Mutations in a minibinder against a GIY-YIG nuclease family protein

The target is a GIY-YIG nuclease family protein from Verrucomicrobiota.

Target sequence: MRNVHVWKTVGEDGEKREARAERFGGRWRFQAKRRSEAAWTYYDAPSVEDLEALRDILWRKYQRKRLPWDDVADLDRMLEERRLQDQPPTAAPDAPDAP

Starting binder sequence: GNITDSKIYRKGDRLYAYAKVDDRYFEAIFYAKTKSLTVKEIAESKYPKKGYEYEDEDFAGYTENELWDIVEEEIERIENA

Structure prediction before any mutation:
Amino acid sequence: MRNVHVWKTVGEDGEKREARAERFGGRWRFQAKRRSEAAWTYYDAPSVEDLEALRDILWRKYQRKRLPWDDVADLDRMLEERRLQDQPPTAAPDAPDAP
Amino acid sequence: GNITDSKIYRKGDRLYAYAKVDDRYFEAIFYAKTKSLTVKEIAESKYPKKGYEYEDEDFAGYTENELWDIVEEEIERIENA
Repeated sequence: MRNVHVWKTVGEDGEKREARAERFGGRWRFQAKRRSEAAWTYYDAPSVEDLEALRDILWRKYQRKRLPWDDVADLDRMLEERRLQDQPPTAAPDAPDAP
Repeated sequence: GNITDSKIYRKGDRLYAYAKVDDRYFEAIFYAKTKSLTVKEIAESKYPKKGYEYEDEDFAGYTENELWDIVEEEIERIENA
């Protein structure tokens, strides 16, 4: 069971950062820090970009037999829900947007 | 080739990664102090039998996926040699 995942990202100000997602119960807690800093800072809510990056990480680990498919599927459900929330009101009602 | 099994664990300042690619077995060792990598083909008898747990962390400036990308590139070179 893998609970911690780390990747490299770019912050809103264009600064290089590391991102970390920690699985805690049935939810994910997201953290980031600048590459020059020692301490991690929690985010209040993950962005769609954070969820997409996490999904890529989980899928690659699944392909290497490092974690179960259920972890990827759980995140896919979260991502689909988030994409539907972010769609404009005029979006096609039954379009398959999830990967 | 296709990875059909993998294992990774940290022992002090070294990270050991193992991959089964088709019917071949590989060992990769990352050395944190020198930021260097060795990858070699190994016999099946040297491939670890038990699963390992490695929580993703920053190892010598690399994430787990970055480490695997490097290891897989080297395995491909060995396969094509």

Every structure and every effect on binding described here is computed, and none is measured in an experiment.

1. E64R+E72D: keep or toss, binding-wise? Prediction: Toss; binding worsens sharply, and the starting design remains the current lead. In that design, binder Glu64 forms salt bridges with target Lys61 and Arg66, and binder Glu72 with target Arg64. The variant cannot be placed reliably on the target. Charge repulsion from the new arginine is a plausible cause, but the two mutations cannot be judged separately.

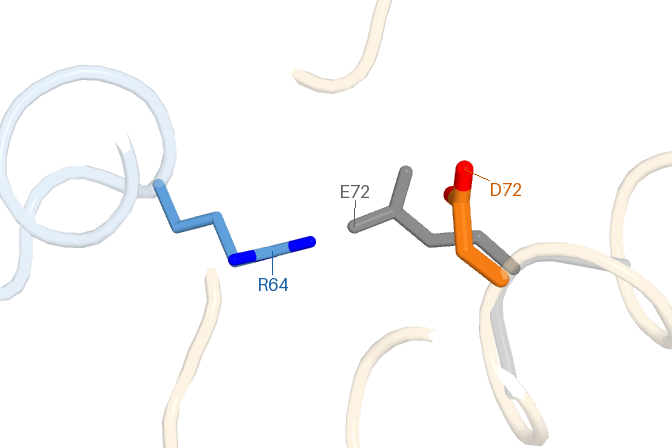
E72D near target Arg64, overlaid on the starting pose, with the old side chain gray, the new one orange and the target blue. Each close-up shows one of several predicted models, with close polar atoms joined by dashes; the text follows the consensus of the predictions, so the two can differ.

2. If T63A+D69Y were the only difference from the current lead, would binding remain the same? Prediction: No, it would decrease greatly. In the lead, binder Thr63 rests against target Val6, Trp7 and Lys8, while binder Asp69 pairs with target Arg60. Alanine offers less surface and tyrosine no charge. Either could matter, but the variant has no trustworthy bound structure to inspect.

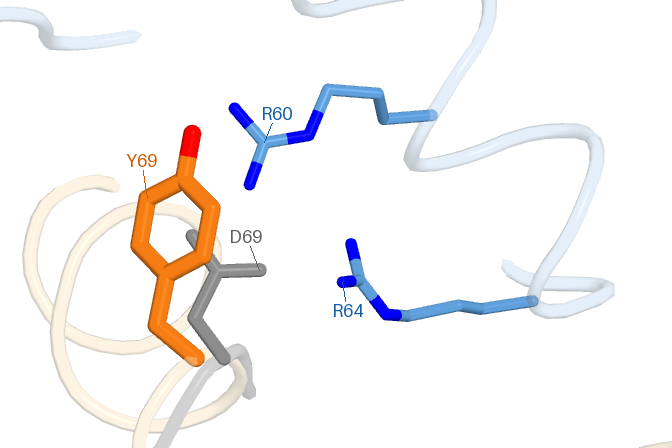
D69Y overlaid on the starting pose, with target Arg60 and Arg64.

3. Is the W68D variant a stronger or weaker binder than the current lead? Prediction: Much weaker. Trp68, on the binder's helix, lies against target Arg64, and with aspartate there the binder's placement becomes uncertain. A broad aromatic ring apparently gives this arginine support that a small acid cannot, despite its complementary charge.

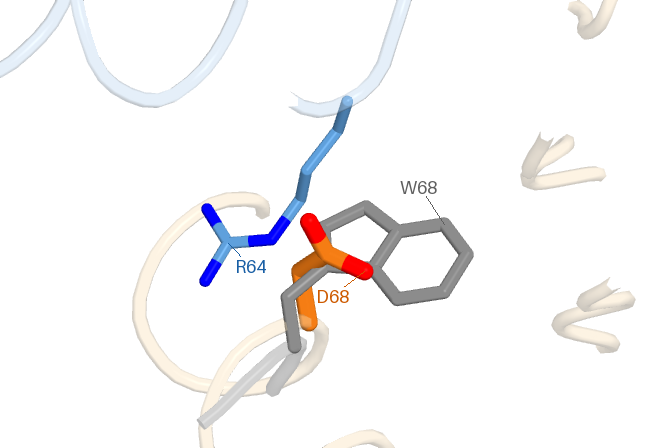
W68D overlaid on the starting pose, with target Arg64.

4. Any binding penalty from D58I? Prediction: None; it's a large bonus, and this variant becomes the current lead. Asp58, in a binder loop, holds a negative charge close to target Glu18. Isoleucine instead nestles against target Val6 and Glu18, probably replacing repulsion with nonpolar contact. Elsewhere, binder Ile3 gains a backbone hydrogen bond to target Lys65, and binder Ser6 and Glu55 settle against target Arg64 and Val4, respectively.

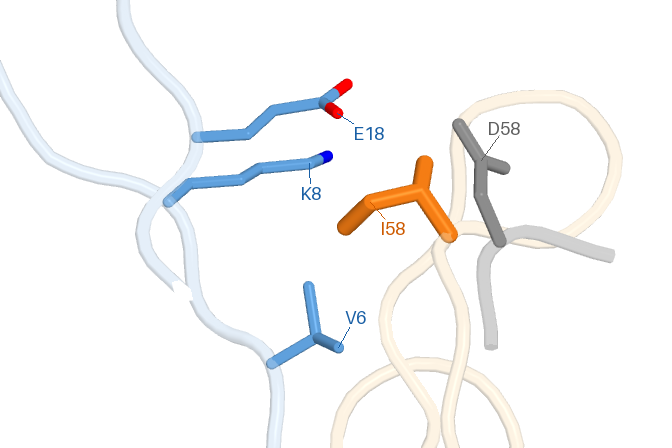
D58I with target Val6, Lys8 and Glu18.

5. Does N65D+L67I make this a weaker binder of the target? Prediction: No, a stronger one, and both helix mutations join D58I in the current lead. Binder Asn65 touches target Arg60 and hydrogen-bonds to target Arg64. Aspartate forms salt bridges with both and also meets target Ile57. Binder Tyr54 gains a backbone hydrogen bond to target Arg66, and binder Glu55 now bonds to the backbone of target Asn3 and Val4. Binder position 67 makes no lasting target contact either way, so the new charge is the likelier cause, though no variant isolates it.

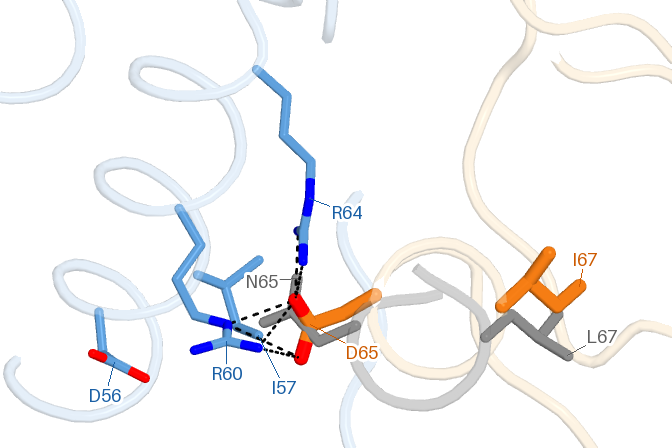
N65D+L67I with target Asp56, Ile57, Arg60 and Arg64.

6. D56I: keep or toss? Prediction: Toss; binding worsens greatly. Asp56 in the binder's loop sits against target His5 and Val6, hydrogen-bonds to that valine's backbone and pairs with target Lys61. Isoleucine holds none of these contacts, and binder Glu57's new ones with target Val4, Val6 and Arg20 do not compensate. This site seems to need polar bonds that a hydrocarbon side chain cannot make.

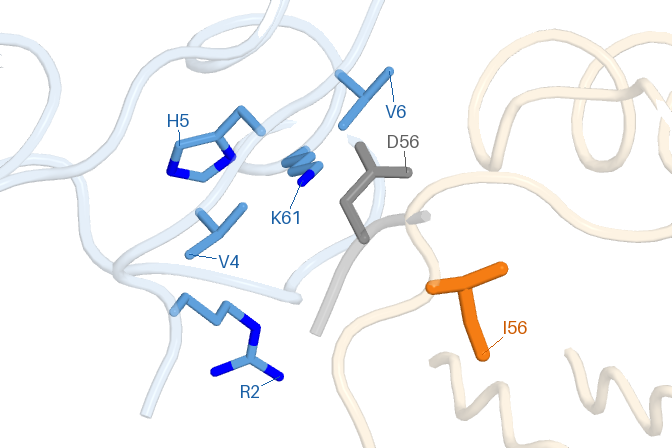
D56I with target Val4, His5, Val6 and Lys61.

7. With E72Y as the only change to the current lead, would binding stay the same? Prediction: No, it would decrease. Glu72 on the binder's helix forms a salt bridge with target Arg64, whereas tyrosine only leans on it. Binder Ile3 also loses its backbone bond to target Lys65. Ring contact appears to be an incomplete substitute for charge here.

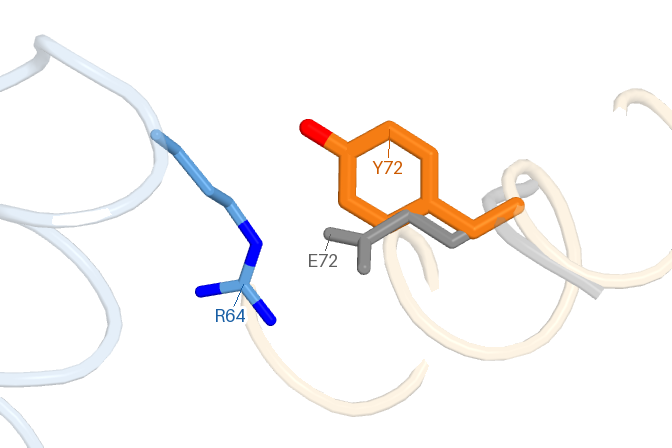
E72Y with target Arg64.

8. Is the I58A variant a stronger or weaker binder than the current lead? Prediction: Far weaker. Binder Ile58 fits against target Val6 and Glu18, but alanine scarcely reaches the valine, and binder Tyr54 and Glu55 lose their hydrogen bonds to the target. Since alanine is also uncharged, isoleucine's advantage probably involves its bulk as well as relief from repulsion.

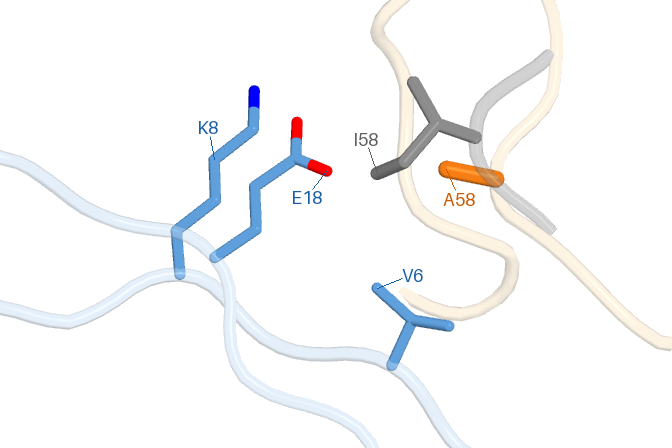
I58A with target Val6, Lys8 and Glu18.

9. Any binding penalty from E57W? Prediction: Yes, a heavy one. At this binder loop position, glutamate and tryptophan alike only graze target Val6, so the direct contacts do not explain the result. Nearby binder Tyr54 and Glu55 lose their hydrogen bonds to the target, which may mean the large ring disturbs the loop.

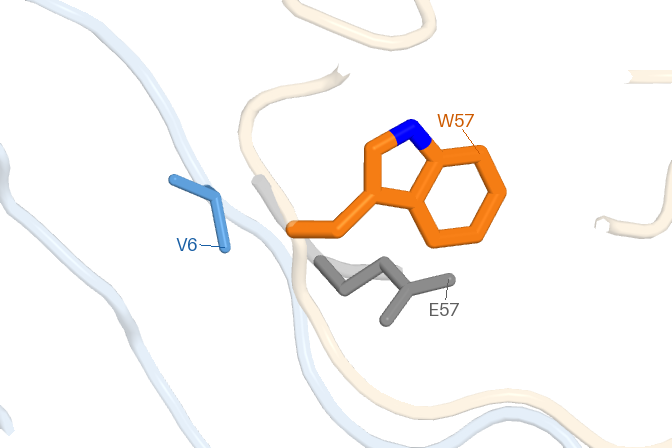
E57W with target Val6.

10. Does E64W weaken binding to the target? Prediction: Yes, by a wide margin. Binder Glu64 bridges target Lys61 and Arg66, while tryptophan merely brushes the arginine. Binder Tyr54 and Glu55 lose their hydrogen bonds too, although binder Ile58 gains contact with target Lys8. A neutral ring seems poorly suited to this positively charged site.

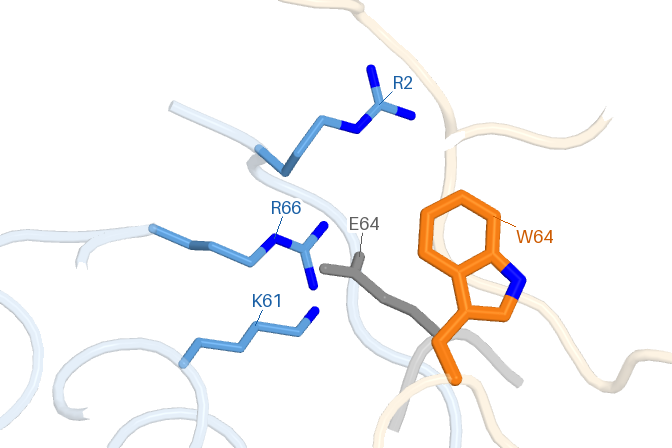
E64W with target Arg2, Lys61 and Arg66.

11. I58N: keep or toss, as far as binding goes? Prediction: Toss; binding falls steeply. Asparagine in the binder's loop hydrogen-bonds to target Glu18 but gives up isoleucine's snug fit against target Val6 and Glu18. The two side chains are broadly similar in size, suggesting that nonpolar surface is worth more here than the new bond.

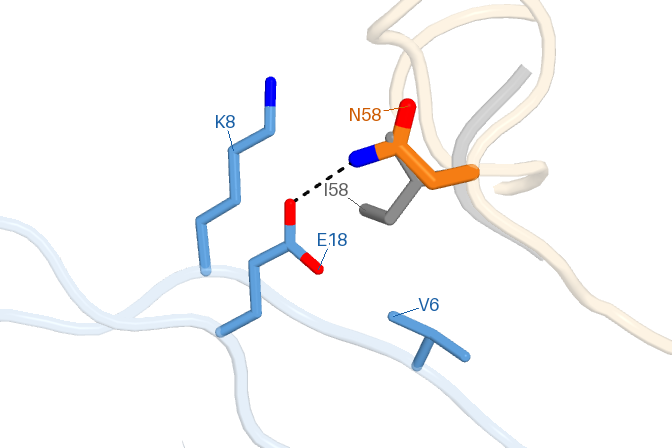
I58N with target Val6, Lys8 and Glu18.

12. If E72W were the only difference from the current lead, would binding hold steady? Prediction: No, it would drop sharply. Binder Glu72's salt bridge with target Arg64 gives way to a glancing touch, and binder Ile3 loses its bond to target Lys65. Tryptophan lacks both the charge and the closer contact that tyrosine makes, which may explain its larger cost.

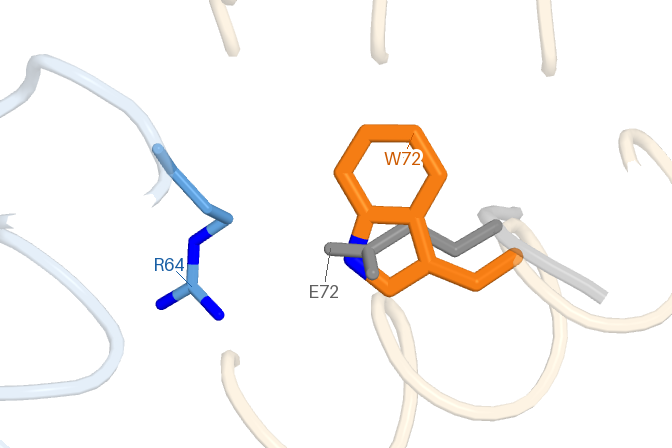
E72W with target Arg64.

13. Does the Y54R variant bind more strongly or more weakly than the current lead? Prediction: Much more weakly. Binder Tyr54 hydrogen-bonds through its backbone to target Arg66. Arginine loses that bond and brings a positive charge close to the same residue. Repulsion may shift the loop, since other contacts also go, including binder Glu64's salt bridge with target Lys61.

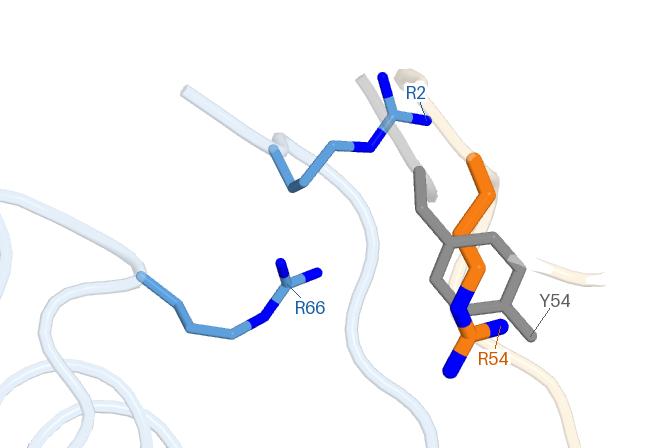
Y54R with target Arg2 and Arg66.

14. Any cost to binding from E64D? Prediction: Yes, a large one. Aspartate keeps binder Glu64's salt bridge with target Arg66 but loses the one with target Lys61, and the hydrogen bonds from binder Tyr54 and Glu55 disappear. The charge is the same and the side chain one carbon shorter, so reach appears to matter.

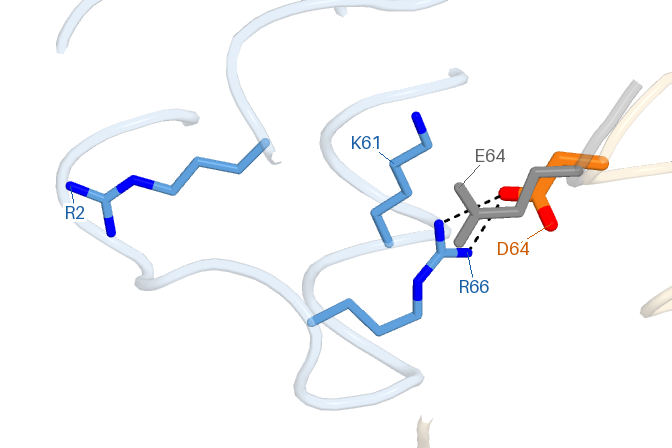
E64D with target Arg2, Lys61 and Arg66.

15. Does I58E make this a weaker binder? Prediction: Yes, far weaker. Glutamate at binder position 58 still touches target Glu18, but sets like charges together and loses isoleucine's contact with target Val6. Binder Thr63 also parts from target Trp7. The repulsion suspected for the original aspartate probably returns.

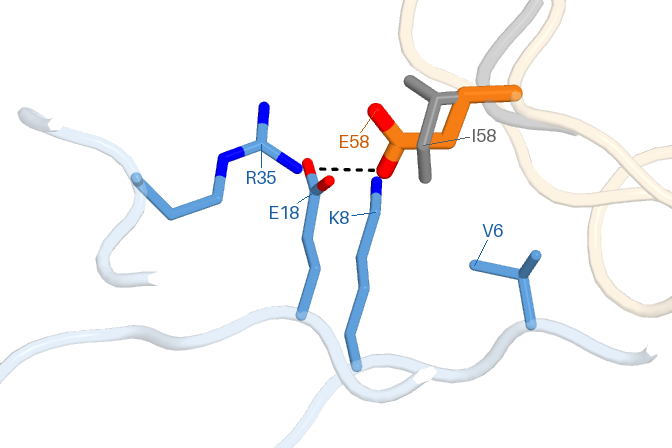
I58E with target Val6, Lys8, Glu18 and Arg35.

16. E66Y: keep or toss? Prediction: Toss; binding is much worse. Glu66 on the binder's helix lies along target Lys8 and forms a salt bridge with it, while tyrosine finds no stable partner on the target. Binder Tyr54, Glu55 and Thr63 also lose contacts, suggesting that the charge pair helps seat the neighboring loop.

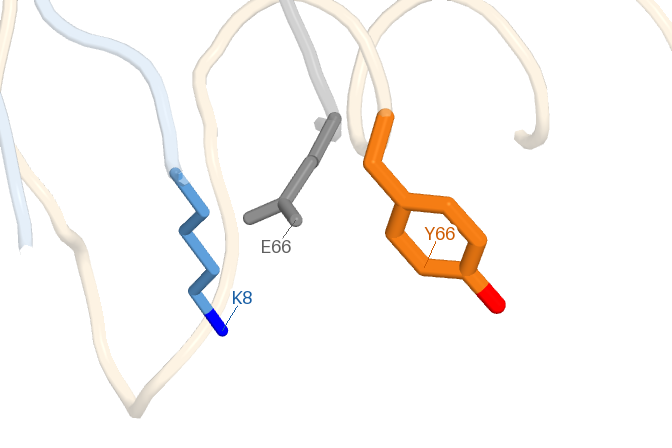
E66Y with target Lys8.

17. Would binding remain the same with E55Y+D56V added to the current lead? Prediction: No, it would decrease greatly. Tyrosine keeps binder Glu55's contact with target Val4 but loses its hydrogen bonds to the target backbone. Valine abandons binder Asp56's hold on target His5, Val6 and Lys61. The result for D56I suggests that losing the aspartate could be enough, but neither mutation is tested alone.

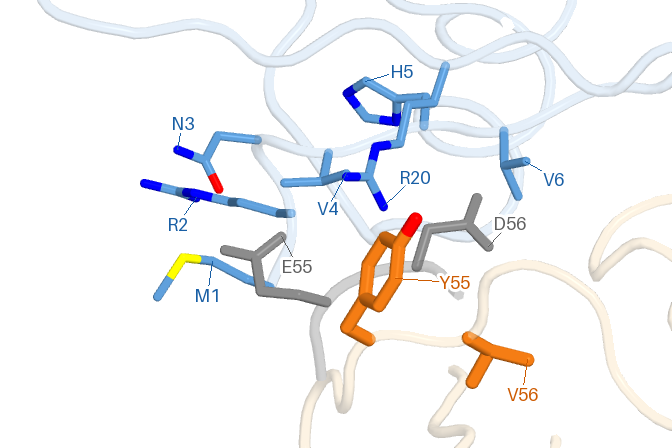
E55Y+D56V with target Met1 through Val6 and Arg20.

18. Is the I8E variant a stronger or weaker binder than the current lead? Prediction: Weaker. Ile8, on the binder's first strand, rests against target Arg66. Glutamate makes a salt bridge there instead, and binder Glu64 gains one with target Arg64, yet binder Tyr54 and Glu55 lose their hydrogen bonds. The added charge pairs apparently do not repay the lost packing and loop contacts.

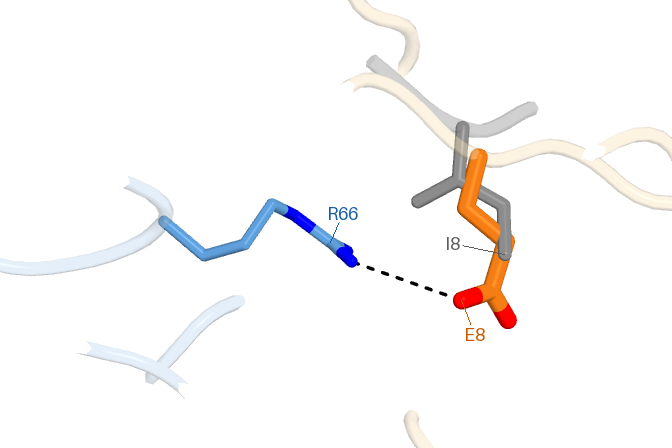
I8E with target Arg66.

19. Any binding penalty from Y62L? Prediction: None, and no bonus either, so the current lead stays. Tyrosine and leucine at this binder loop position both only skim target Lys8, which may be why the swap is tolerated. A new hydrogen bond from binder Glu53 to the backbone of target Met1 brings no evident gain.

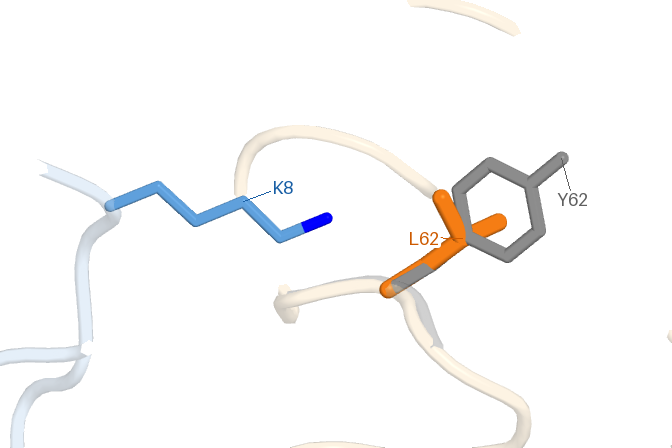
Y62L with target Lys8.

The best design overall carries D58I+N65D+L67I. It is predicted to bind far better than the starting design, and its interface is modelled with confidence.

Final binder sequence: GNITDSKIYRKGDRLYAYAKVDDRYFEAIFYAKTKSLTVKEIAESKYPKKGYEYEDEIFAGYTEDEIWDIVEEEIERIENA

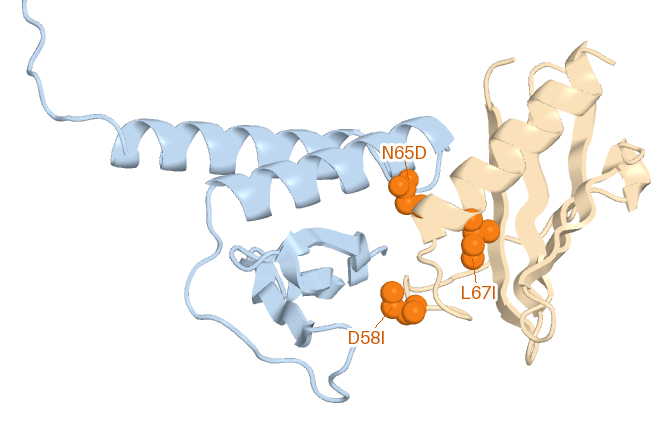
The final complex, with the target pale blue, the binder pale orange and the side chains that differ from the start as orange spheres.

The predictions favor a binder that meets this target's positive charges with well-placed acids. On the binder's helix, Glu64 spans target Lys61 and Arg66, where aspartate seems too short. Binder Asp65 and Asp69 pair with target Arg60 and Arg64, binder Glu72 with target Arg64, and binder Glu66 with target Lys8. Packing against arginine counts too: binder Trp68 and Ile8 are favored over the acids tried in their place.

Along the target's N-terminal strand, the predictions favor a sizeable nonpolar side chain, isoleucine, at binder position 58, and aspartate at binder position 56 to engage the target backbone and target Lys61. Binder Tyr54, Glu55 and Thr63 add supporting contacts, while binder position 62 accepts leucine.

On the binder, the predictions argue against small, polar or acidic residues at 58, nonpolar residues at 56, arginine at 54, tryptophan at 57, and aromatic rings in place of the helix's paired acids.